Mutating a minibinder against a rust fungus protein

The starting design was an 89-residue minibinder that rested mainly on its third helix. Its target was an integrase zinc-binding domain-containing protein, possibly just one domain of it, from Puccinia coronata f. sp. avenae.

Target: MLHTSIVAAYDTDPFCVALKKVLSLREDSTIVDNLMFVDGQLVIPNTHSIQKNLINKEHVRLGHLGFIKTLTELHRKFFWTHMSRDVKNASKVCTTLPLTLLDH

Starting design: MKEVKGEYITIYKDGENFIIKLDSEKLKASLSPEQIDRLKEEIIKLYKDYGIEPKKFEIKVKAKGDLTLEEVKPLAEIEIDDLVFRLLQ

Predicted structure:
Amino acid sequence: MLHTSIVAAYDTDPFCVALKKVLSLREDSTIVDNLMFVDGQLVIPNTHSIQKNLINKEHVRLGHLGFIKTLTELHRKFFWTHMSRDVKNASKVCTTLPLTLLDH
Amino acid sequence: MKEVKGEYITIYKDGENFIIKLDSEKLKASLSPEQIDRLKEEIIKLYKDYGIEPKKFEIKVKAKGDLTLEEVKPLAEIEIDDLVFRLLQ
């Protein structure tokens, strides 16, 4: 379950451990059901499988519209510190796939 | 000197001040020169510093209260990431 995986990883991710200690210093940040939110964005721990799955889901949903569109939609819901780089790298892989792998 | 590194920044503590060093190579990979200039302007407004020299990609900031370097890092990373995202729009 995604909720359980995120909450469990908060305690082992150094950024999330540090953020939890200072989250109350930010007015636009909160904890809801043990999940951390910054400016309405769910904080995603540095767990490659979670981050990759979120990116892939949005990339497919948007029909390969590219880096900026995918990043914009993820940013509406999620936060992690290297998200822009991760999305850009994922978009490069999709763009470089040869068209011969598509049924046409 | 103790430092902490983020995606686009490195932060040092210098006495009562924090020095935010921008990673120019990572910024150039994501932003145009014009966007980087706007980023510097927004960082200065955000942290209300003492007249920082933006050409060196270093911002000197005096934080309110007694924050440690480890406490400032996640706060600064959130703000810088948000600015970068807005500039990419």

Along that helix, binder residues E71, P74, L75 and I78 covered a largely hydrophobic patch formed by target F15, A18, L19, V22 and F79. Binder F85 lay against target L71, T72 and H75. Salt bridges joined binder E79 to target R26, and binder E7, in a loop, to target R85.

All structures and binding effects here were computed, with no laboratory measurement. Each mutant was built on, and compared with, the best design so far, called the template.

1. K to E at position 5 left the ranking about the same. Neither side chain kept in touch with the target from this loop, which probably explains why reversing the charge mattered little. The template was unchanged.

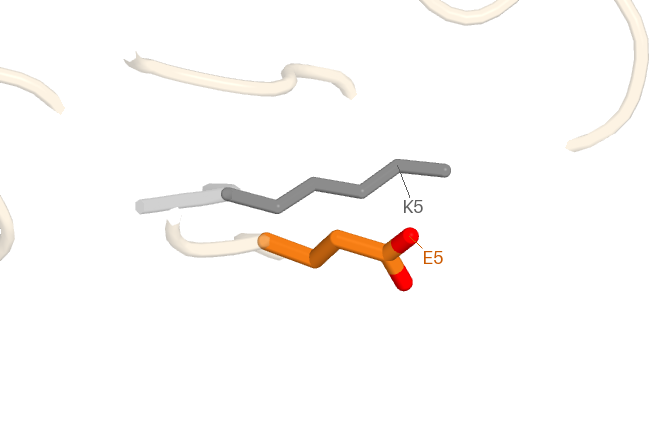
K to E at position 5, with the old side chain gray and the new one orange; no target residue, blue in these close-ups, is near enough to appear. Only one of the repeated predictions is pictured each time, with dashes for its possible hydrogen bonds; the discussion ignores those that don't recur across predictions.

2. E to Y at position 70 and D to E at position 82 together scored far below the template. The original helix 3 residues had only grazed target A18 and H75, respectively. The mutant could not be placed reliably, so blame could not be divided between the larger side chains.

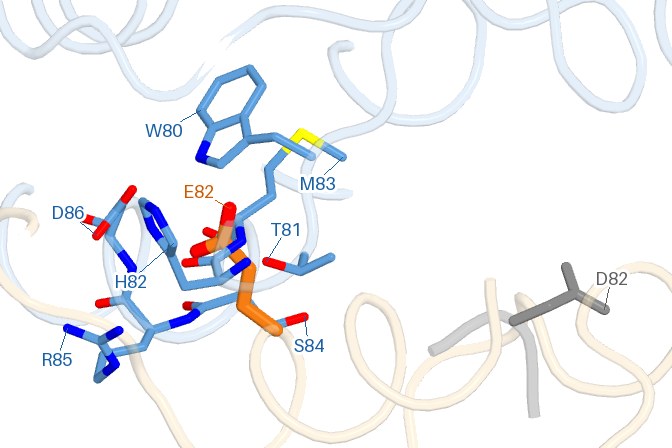
D to E at position 82, laid onto the template's pose, with target residues W80 through D86.

3. With E to D at position 7 and L to F at position 75, predicted affinity decreased. Binder E7 had reached target H82 and R85, while L75 lay against target V22 and R26. A shorter acid or a bulkier ring might have disturbed that fit, but the mutant's position was too uncertain to tell.

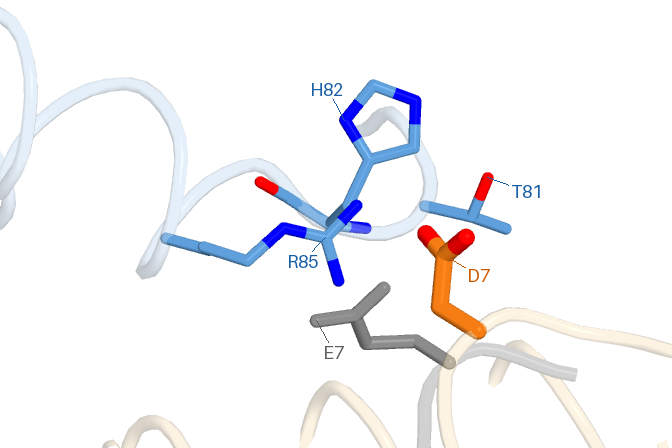
E to D at position 7, with target T81, H82 and R85.

4. E to P at position 7, paired with I to V at position 78, ranked worse. Proline still touched target H82 but could not form the salt bridge to R85. The smaller valine kept target F79 and met V38, but gave up L19 and R26. Either loss may have outweighed a new hydrogen bond from binder D81 to the backbone of target H82.

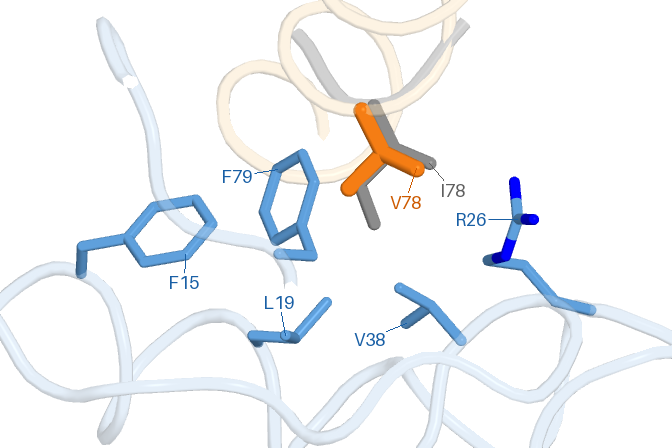
I to V at position 78, with target F15, L19, R26, V38 and F79.

5. E to V at position 71 was predicted to be very harmful. The glutamate had rested against target V22, and without it no dependable binding arrangement emerged. Valine might seem a natural partner for another valine, but its short, branched side chain may have lacked the reach or suited the helix less well.

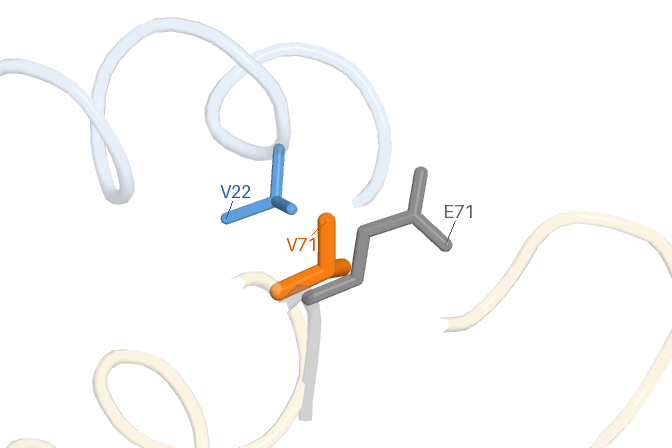
E to V at position 71, with target V22.

6. E to R at position 7 with L to M at position 75 was far inferior by the score. Arginine put a positive charge where the binder had paired with target R85, and flexible methionine replaced the leucine against target V22 and R26. Repulsion was a plausible cause, but the placement was unreliable and neither mutation was tested alone.

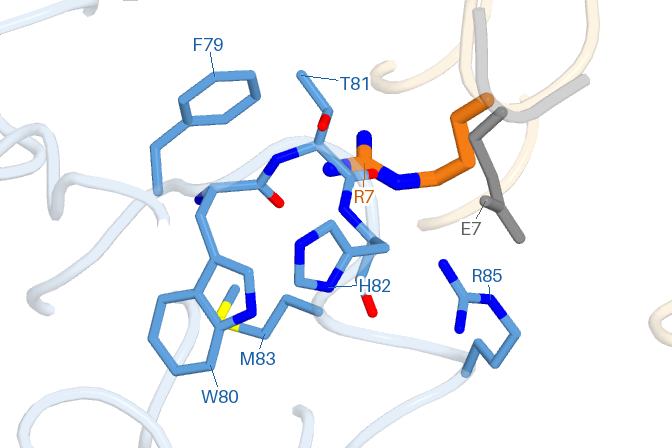
E to R at position 7, laid onto the template's pose, with target F79, T81, H82 and R85 among those drawn.

7. S to E at position 30 ranked better and became the template. The serine in helix 1 had only brushed target K88, whereas the longer, negative glutamate lay against target R85 and formed a salt bridge with it. Binder L88 also met target F67, while A29 lost a backbone hydrogen bond to target K88. An extra acid probably suited this positively charged area.

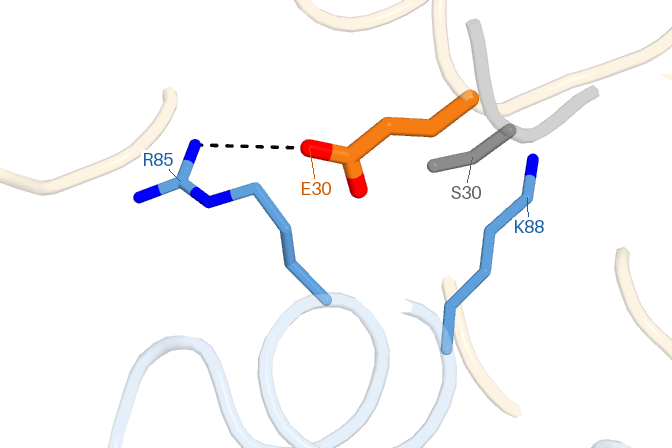
S to E at position 30, with target R85 and K88.

8. E to R at position 79 and F to Y at position 85 made no appreciable difference to the score. Arginine abandoned the salt bridge to target R26, and tyrosine kept target L71 and H75 but lost T72. Binder L67 gained contact with target L25. The bridge seemed dispensable, unless other changes masked its loss. Neither mutation was kept.

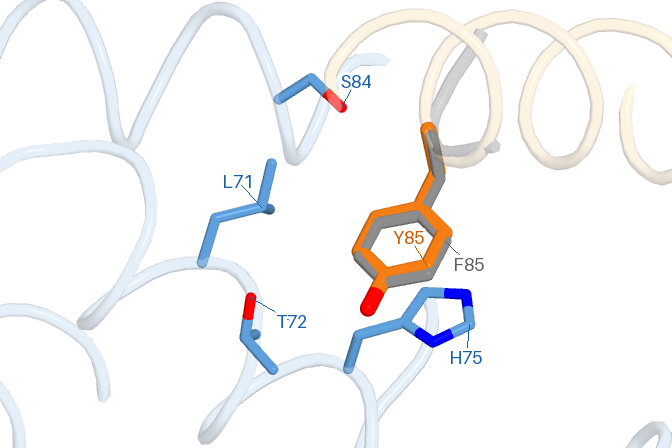
F to Y at position 85, with target L71, T72, H75 and S84.

9. Predicted affinity increased with P to A at position 74, which was carried forward. Alanine touched target F15, A18 and L19 just as proline had, so the benefit may have come from a more regular helix. Binder Y8 and E30 gained hydrogen bonds to target S84, and E71 reached target A18. Meanwhile, E30 drew away from target R85, and L88 from target F67.

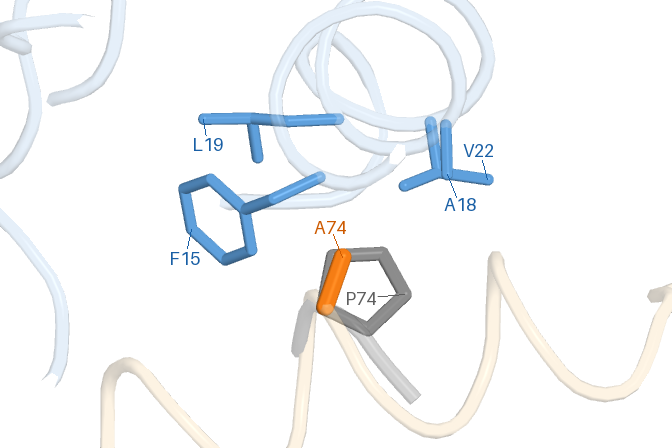
P to A at position 74, with target F15, A18, L19 and V22.

10. K to F at position 73 scored level with the template and was set aside. The ring reached target F15, whereas lysine had no lasting partner. Other contacts formed too, but binder E7 traded its salt bridge with target R85 for a backbone hydrogen bond, and the bonds to target S84 disappeared. Gains and losses may have cancelled.

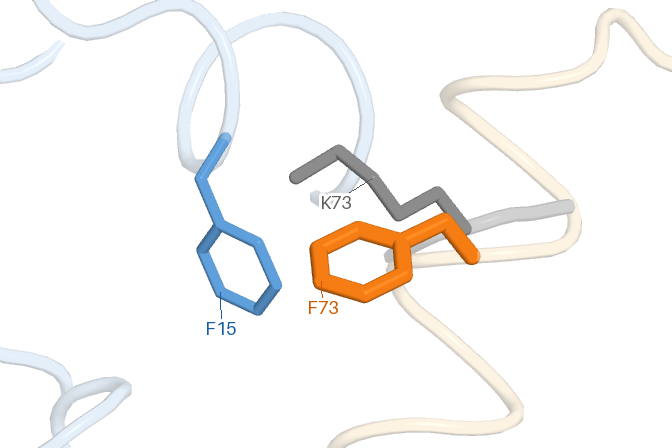
K to F at position 73, with target F15.

11. Y to F at position 8 was predicted to be harmless, though it did not displace the template. Removing the hydroxyl from this loop residue ended its hydrogen bond to target S84, suggesting that the bond contributed little by itself.

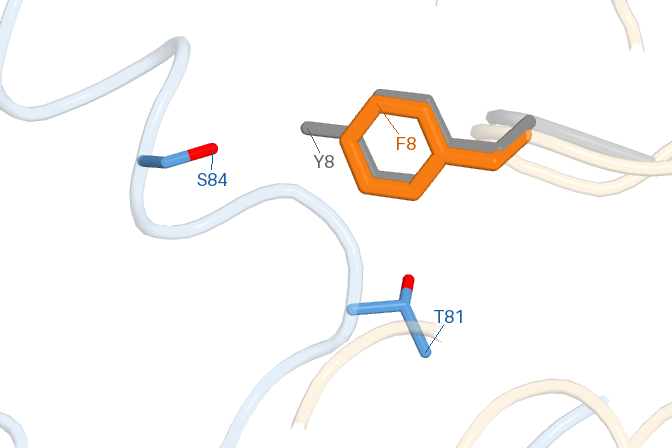
Y to F at position 8, with target T81 and S84.

12. L to F at position 88 scored below the template. Leucine had skimmed target F67, I68, L71 and S84, and the ring pressed more fully against all but I68. However, binder Y8 and E30 lost their hydrogen bonds to S84, and D81 lost one to the backbone of target H82. The added bulk may have unsettled the surrounding fit.

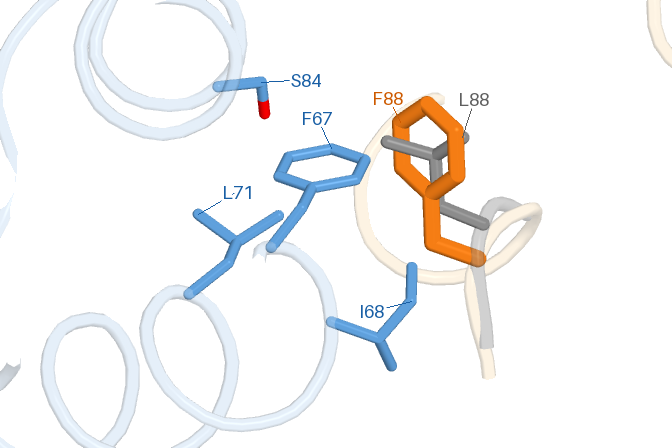
L to F at position 88, with target F67, I68, L71 and S84.

13. A to W at position 29 plus F to Y at position 85 left predicted affinity essentially unchanged. Tryptophan turned a glancing contact with target K88 into packing and a backbone hydrogen bond, while tyrosine retained target L71, T72 and H75. The extra contact brought no clear benefit, and the template stood.

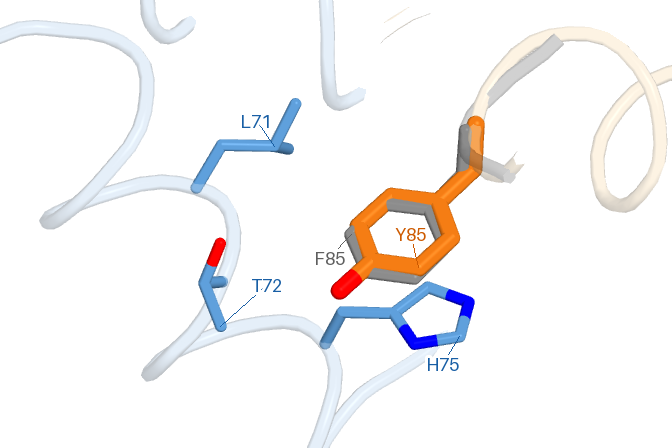
F to Y at position 85, with target L71, T72 and H75.

14. E to D at position 79 ranked alongside the template and was not adopted. The shorter acid still formed the salt bridge to target R26, so either length appeared to serve. Neighbouring binder I78 gained target V38 and lost F15.

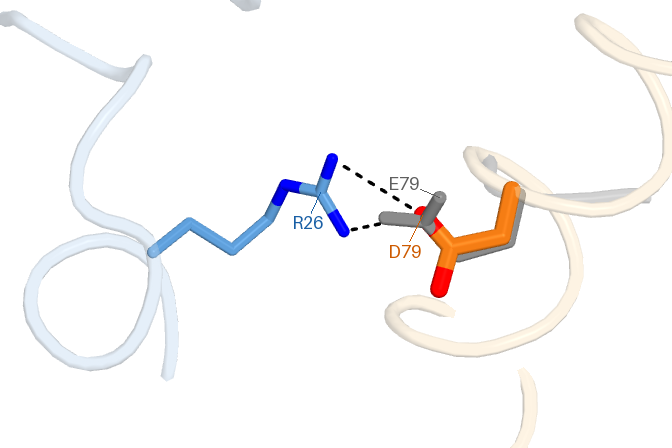
E to D at position 79, with target R26.

15. E to D at position 79 combined with F to I at position 85 was superior by the score, and both entered the template. Aspartate held the bridge to target R26. Isoleucine kept target L71 and H75 and exchanged T72 for M83, while binder Q89 settled against T72 and moved its hydrogen bond from there to H75. Since aspartate alone had been neutral, the gain probably depended on isoleucine, perhaps a better shape for this hydrophobic spot.

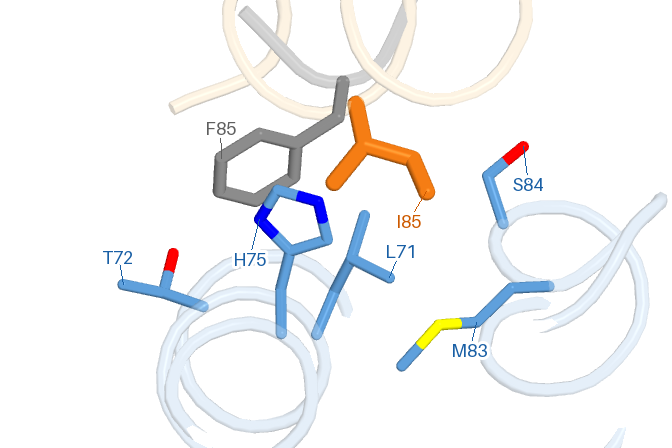
F to I at position 85, with target L71, T72, H75, M83 and S84.

16. D to G at position 82 was predicted to be neither helpful nor harmful, and was not kept. Glycine gave up the aspartate's hydrogen bond to target H75. Binder Q89 also lost its bond to H75, as did Y8 and E30 theirs to target S84. The contacts did not explain why so much loss cost so little.

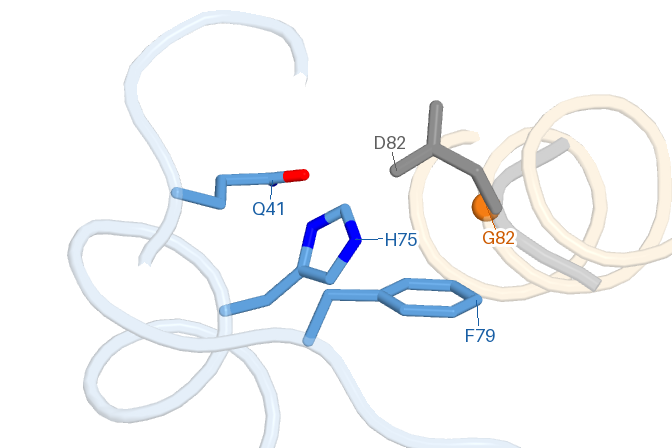
D to G at position 82, with target Q41, H75 and F79.

The best design was mutant 15, carrying S to E at position 30, P to A at position 74, E to D at position 79 and F to I at position 85. It ranked far better than the start, with a confidently predicted interface.

Final design: MKEVKGEYITIYKDGENFIIKLDSEKLKAELSPEQIDRLKEEIIKLYKDYGIEPKKFEIKVKAKGDLTLEEVKALAEIDIDDLVIRLLQ

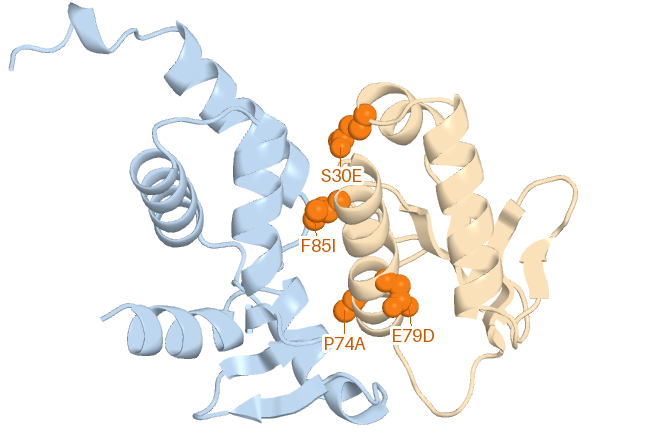
The final complex, with the target pale blue, the binder pale orange and side chains that differ from the start as orange spheres.

For this target, the predictions favored a helix laid across the hydrophobic surface. That meant alanine rather than proline at binder position 74, facing target F15, A18 and L19, and isoleucine at 85, against target L71, H75 and M83. Binder L75 and I78 filled out the interface, though the evidence for keeping them came only from double mutants.

The predictions also favored glutamate at binder position 71, beside target V22, and at 7 and 30, near target R85 and S84, although position 7 was never changed alone. Either acid at 79 could pair with target R26, while the hydrogen bonds from binder Y8 and D82 looked optional.

The changes to avoid, by these predictions, were valine at 71, phenylalanine at 88, tyrosine at 70 together with glutamate at 82, and replacing E7 along with L75 or I78. Extra aromatic contact at the edges earned no clear gain.